Changing the side chains of a minibinder against FliS

The target was the flagellar secretion chaperone FliS: MAINNPYNQYKQNSVTTASPEELTLMLYNGAIKFVNIAKIEMEAKNIERTNEAIVRSQDIIRELNGSLNMNYPISENLRTLYTFILEKLIDANIQKDIKIIEEILPIIEEMRDTWKLVIEEVKRQKFAQGAR

The starting binder, which served as the first template, was: MDVFDKLERFLDEYGDSPEALFFKILLKRARLRAAALTGEDYDRFYQRYVDFVEAAERSGNLSSSILQNLVEMRADLESQ

All structures here were computed, and every statement about binding rests on a prediction rather than a measurement.

The first mutant carried the binder changes Arg29→Tyr, Ser64→Met and Arg74→His. Both arginines had formed salt bridges with target Glu110, and the serine had rested on target Thr80. Predicted affinity fell. The binder shifted, bringing its Tyr29 to target Leu81 and Phe84, its Met64 to target Gln125, and its His74 to target Leu64, Leu68 and Tyr82. Losing both salt bridges at once may have loosened the original placement.

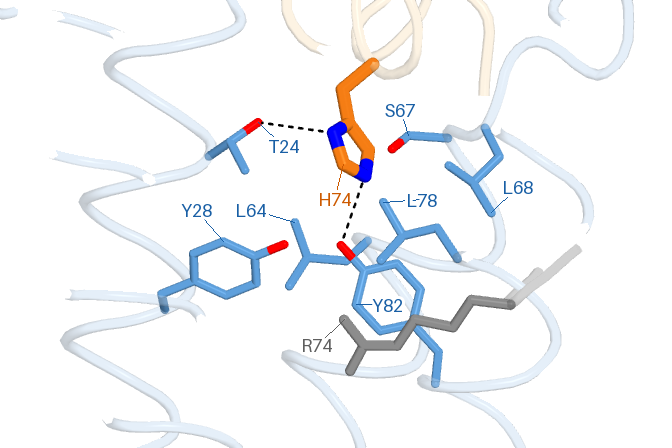
Arg74→His near target Leu64, Leu68 and Tyr82, with the old binder laid onto the new pose (old side chain gray, new one orange, target residues blue). In every panel, a dashed line is a polar contact in that particular model; the text goes by what most predictions agree on, which may be fewer bonds.

The next mutant, again from the starting binder, combined Ala20→Glu, Phe22→Ile and Arg74→Phe. The alanine had grazed target Ile74, the phenylalanine had nestled among target Leu78, Met111, Thr114 and Trp115, and the arginine had paired with target Glu110. The predicted loss was large, and the binder could not be placed reliably. Isoleucine may have underfilled the ring's largely hydrophobic pocket, though the other changes could have contributed.

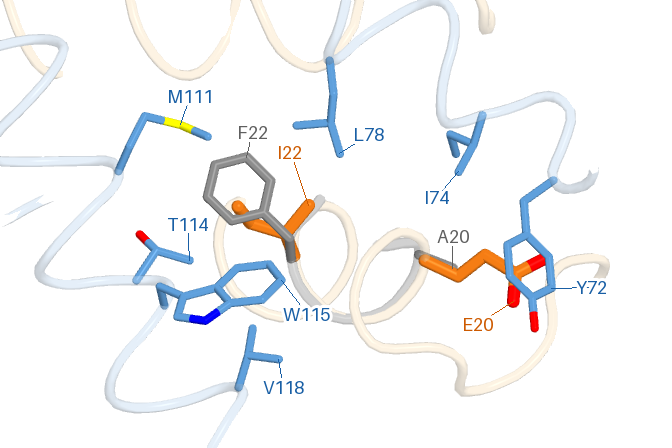
Phe22→Ile and Ala20→Glu, with target Ile74, Leu78, Met111 and Trp115.

Phe22→Met replaced the same ring, this time alongside Val71→Ala, where the valine had touched target Ile107. Predicted affinity decreased sharply, leaving no dependable model of the complex. Both changes removed hydrophobic bulk, so gaps in the packing were a plausible cause.

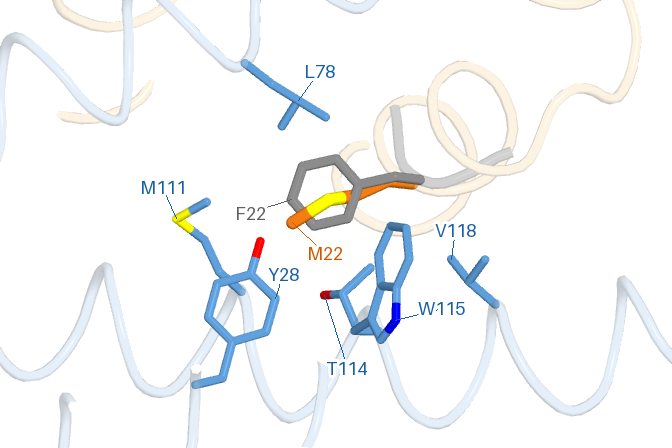
Phe22→Met among target Leu78, Met111, Thr114 and Trp115.

Glu19→Leu and Val71→Lys altered residues that had lain against target Leu78 and Ile107, respectively. By the model, this mutant was far less likely to bind, and its position was uncertain. Putting a charge against a nonpolar surface probably hurt, but the glutamate's removal could not be judged separately.

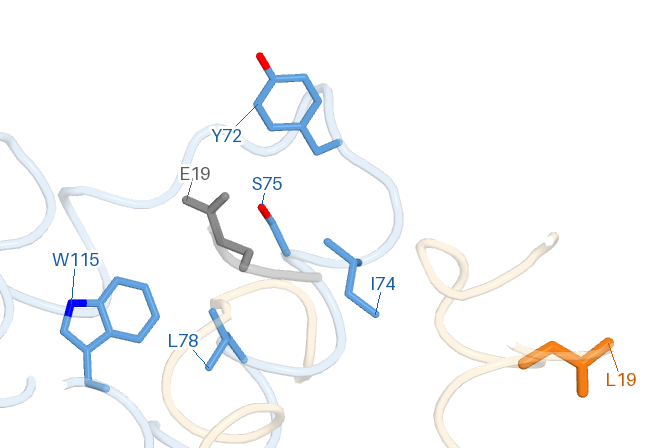
Glu19→Leu laid onto the template's pose, near target Tyr72, Ile74 and Leu78.

Another mutant brought together Leu67→Lys, Gln68→Leu and Asn69→Asp. The leucine had contacted target Asn77 and Leu81, the glutamine had met target Phe84, and the asparagine had no consistent partner. Predicted affinity fell steeply, and no credible complex emerged. The cost of partly burying a lysine beside target Leu81 was one possible reason.

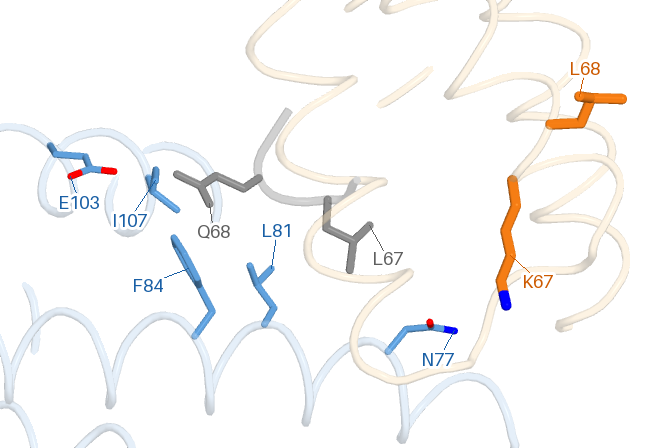
Leu67→Lys and Gln68→Leu laid onto the template's pose, with target Asn77, Leu81 and Phe84.

Leu67→Phe replaced that same leucine and came with Ser79→Gln, at a position with no lasting target contact. Predicted affinity rose, and this mutant became the template. Binder Phe67 lay against target Asn77, binder Gln79 hydrogen-bonded to the backbone of target Glu102, and binder Arg29 gained a hydrogen bond to target Thr114. Either the broad ring or the added hydrogen bonds could have steadied the interface.

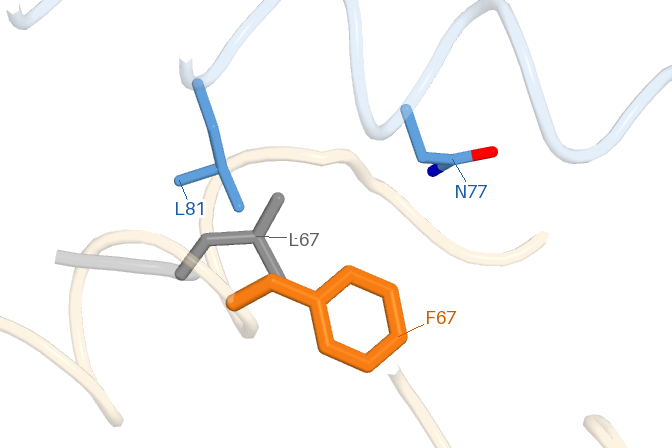
Leu67→Phe beside target Asn77 and Leu81.

Gln68→Ile was then paired with the reversion Gln79→Ser. The first glutamine had touched target Leu81 and Phe84, while the second had made the backbone hydrogen bond. Predicted affinity was essentially unchanged, and the template stayed. The isoleucine kept only target Phe84, and the serine had no regular contact. This hinted that binder Phe67 had supplied the earlier gain, unless the isoleucine was offsetting a loss.

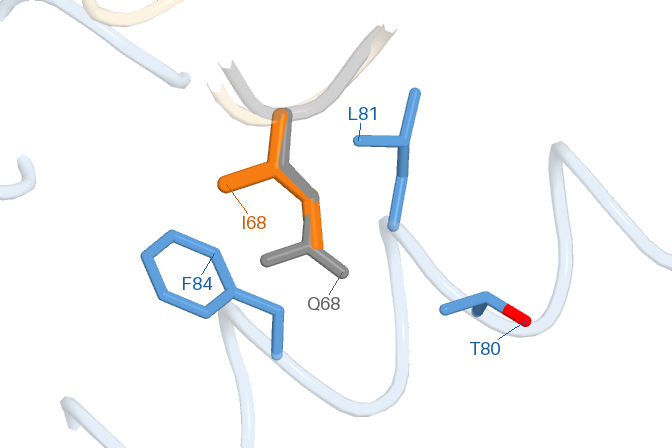
Gln68→Ile with target Thr80, Leu81 and Phe84.

Arg74→Ala came alone, removing a side chain that had leaned on target Glu110 and formed a salt bridge with it. The change was predicted to boost binding and was carried forward. The alanine still touched that glutamate, binder Arg29 now settled against target Thr114 and Leu117, and binder Gln79 reached target Pro106. With binder Arg29 and Arg33 available to pair with the glutamate, another arginine was probably redundant, and a small residue may have allowed a closer fit.

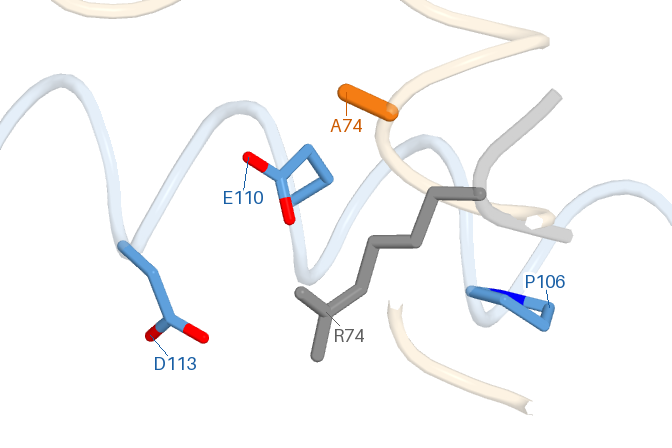
Arg74→Ala near target Pro106, Glu110 and Asp113.

Thr38→Pro, Ser64→Arg and Gln68→Met followed. The threonine had sat in a loop with no stable target contact, the serine had skimmed target Asn77 and Thr80, and the glutamine had rested on target Leu81 and Phe84. Predicted affinity held about level, so the mutant was set aside. The proline stayed off the interface, the arginine only brushed target Thr80, and the methionine kept the glutamine's partners.

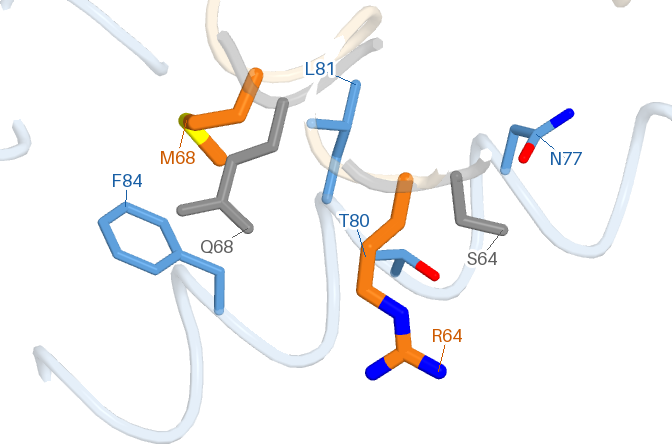
Gln68→Met and Ser64→Arg, with target Asn77, Thr80, Leu81 and Phe84.

The next mutant held Phe23→Leu, Ile25→Val and Glu78→Leu. The phenylalanine had spanned target Ile74, Asn77, Leu78 and Leu81, the isoleucine had met target Thr114, Leu117 and Val118, and the glutamate had just reached target Glu110. A large predicted loss followed, with no trustworthy placement. Shrinking two well-packed hydrophobic side chains seemed the likeliest explanation.

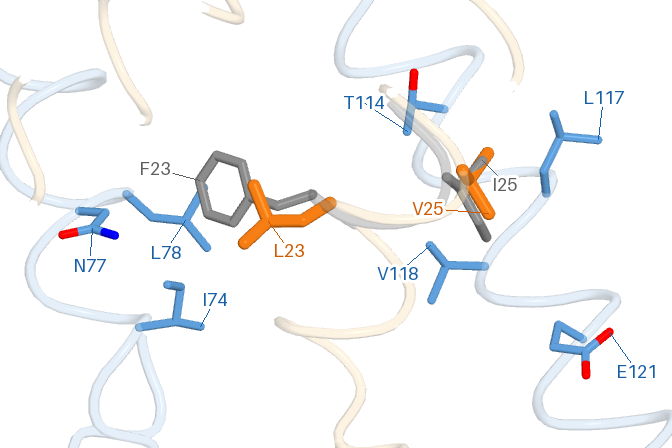
Ile25→Val and Phe23→Leu, with target Ile74, Leu78, Leu117 and Val118.

Ser17→Asn, Phe22→Ile and Ser64→Gln were tried together. The first serine had touched target Tyr72, the ring had filled its pocket, now including target Val118, and the second serine had grazed target Asn77 and Thr80. Predicted affinity dropped a long way, and the pose was unresolved. The recurrence of Phe22→Ile strengthened the suspicion that the pocket needed a larger side chain, without isolating it.

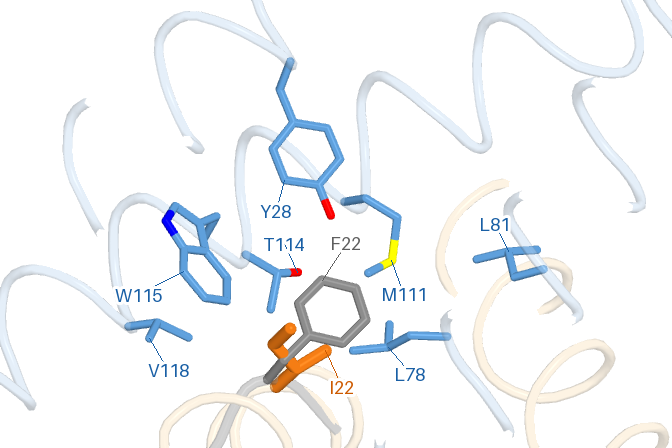
Phe22→Ile among target Leu78, Met111, Trp115 and Val118.

Tyr14→Val and Leu26→Phe changed residues that had contacted target Ile74 and Glu110, respectively. The pair was predicted to diminish binding greatly. Both new residues kept those partners, but despite some added contacts elsewhere, binder Phe22 lost target Val118, binder Phe23 lost target Leu81, and binder Arg29 lost its hydrogen bond to target Thr114. Binder Glu78 also came near the like charge of target Glu110. The altered side-chain sizes may have made the helices sit less snugly.

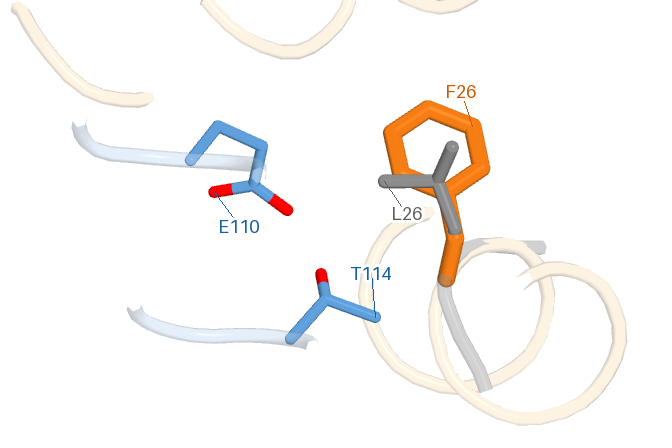
Leu26→Phe beside target Glu110 and Thr114.

Gln79→Asn shortened a side chain that had rested on target Pro106. Predicted affinity hardly moved, and the template was retained. The asparagine made only glancing contact with the proline, suggesting that this packing contributed little.

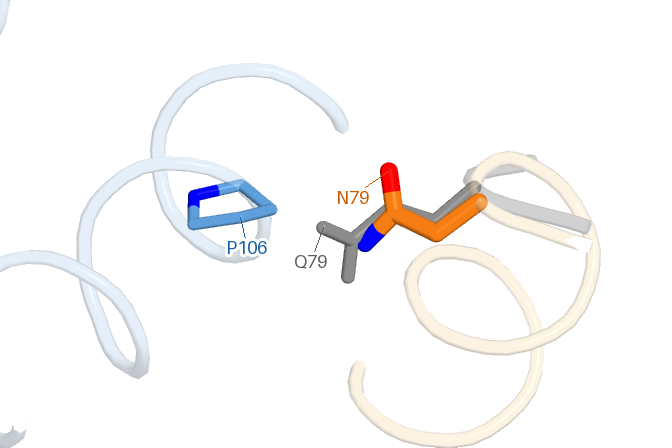
Gln79→Asn next to target Pro106.

Then came Ile25→Leu, Ala74→His and Gln79→Asp. The isoleucine had lain across target Thr114, Leu117 and Val118, the alanine against target Glu110, and the glutamine against target Pro106. The model rated this mutant less likely to bind. Although the histidine hydrogen-bonded to the glutamate, the leucine lost target Thr114 and the aspartate scarcely reached the proline. Poorer packing, or renewed bulk at binder position 74, may have outweighed the new bond.

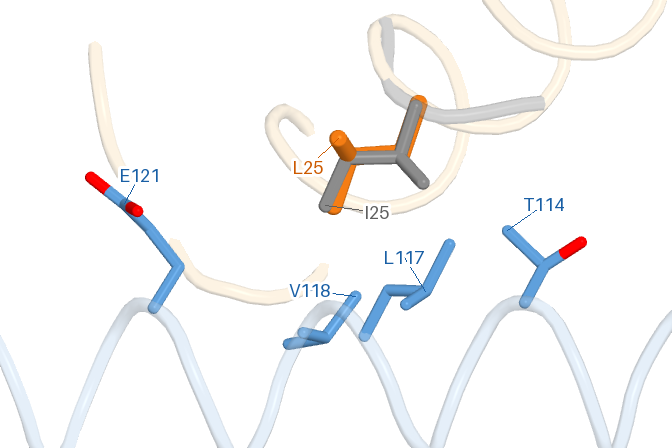
Ile25→Leu with target Thr114, Leu117 and Val118.

Phe22→His, Arg33→Thr and Phe67→Asn replaced the pocket-filling ring, a salt bridge to target Glu110, and a ring lying on target Ile74 and Asn77. Predicted affinity decreased heavily, with no convincing arrangement of the complex. Polar side chains probably served these surfaces poorly, and the lost charge pair may have added to the cost.

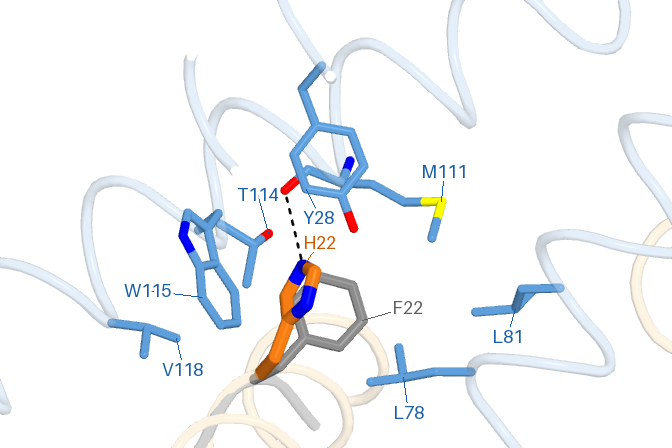
Phe22→His among target Leu78, Met111, Thr114 and Trp115.

Lys28→Glu, Gln68→Met and Glu78→Ala were made on the same template. The lysine had no persistent target contact, the glutamine had touched target Leu81 and Phe84, and the glutamate had bordered target Glu110. Predicted affinity increased, and all three changes were kept. Their own contacts stayed much the same. Binder Leu26 gained target Thr114, while binder Leu21 and Phe23 lost some packing. Since the methionine had appeared earlier in a neutral mutant, relief of repulsion with target Glu110 was an attractive but unproven explanation.

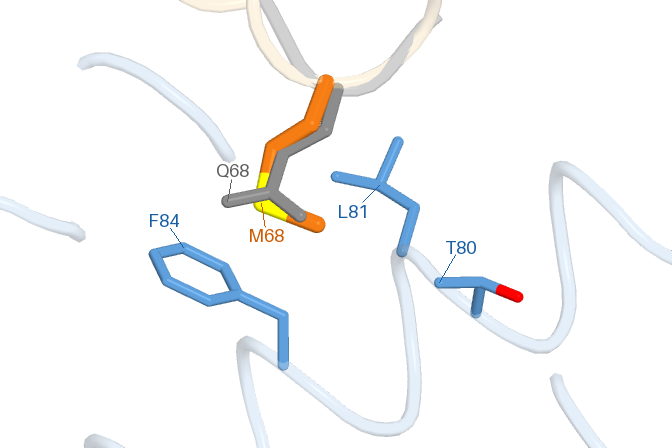
Gln68→Met near target Thr80, Leu81 and Phe84.

Leu32→Lys and Ala34→Leu, at positions without regular target contact, were combined with Ser64→Arg, where the serine had touched target Thr80. The result was a predicted gain, making this mutant the template. The arginine kept target Thr80, and the other two stayed off the interface. Binder Glu19 gained target Tyr72 and binder Phe23 regained target Leu81, while binder Pro18 lost target Trp115. These contacts did not clearly explain the gain.

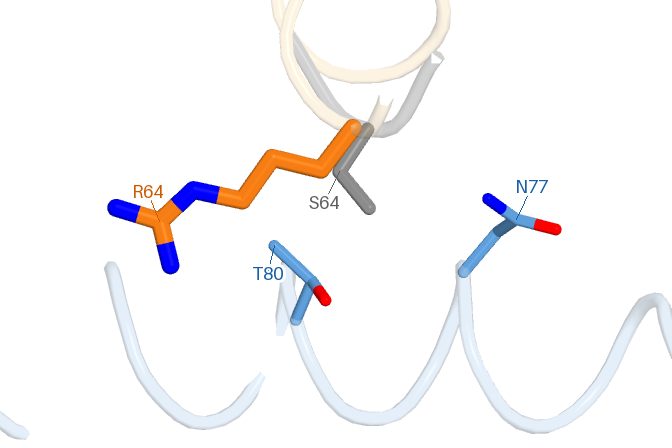
Ser64→Arg beside target Asn77 and Thr80.

That mutant was the best overall, with a confidently modelled interface and a predicted affinity far above that of the starting binder. Its sequence was: MDVFDKLERFLDEYGDSPEALFFKILLERARKRLAALTGEDYDRFYQRYVDFVEAAERSGNLSRSIFMNLVEMAADLAQQ

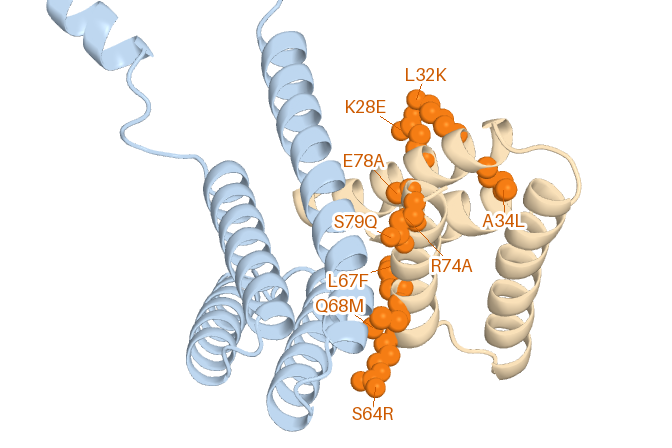
The whole final complex, with the target pale blue, the binder pale orange and the side chains that differ from the start as orange spheres.

Taken together, the predictions favored a hydrophobic core on the binder's second helix: Phe22 in the pocket around target Met111 and Trp115, binder Phe23 against target Ile74, Leu78 and Leu81, and binder Ile25 against target Leu117 and Val118. On the binder's fourth helix, they favored an aromatic ring at position 67 and nonpolar valine at 71. Target Glu110 was best served by binder Arg29 and Arg33, with small, neutral alanines nearby at binder positions 74 and 78. Binder positions 64, 68 and 79 tolerated more than one side chain.

The predictions disfavored smaller or polar residues in the core, lysine at binder position 67 or 71, bulk at 74, and the pairing of a smaller residue at 14 with a larger one at 26. Most of those changes came in groups, so the case against any single one remained an inference.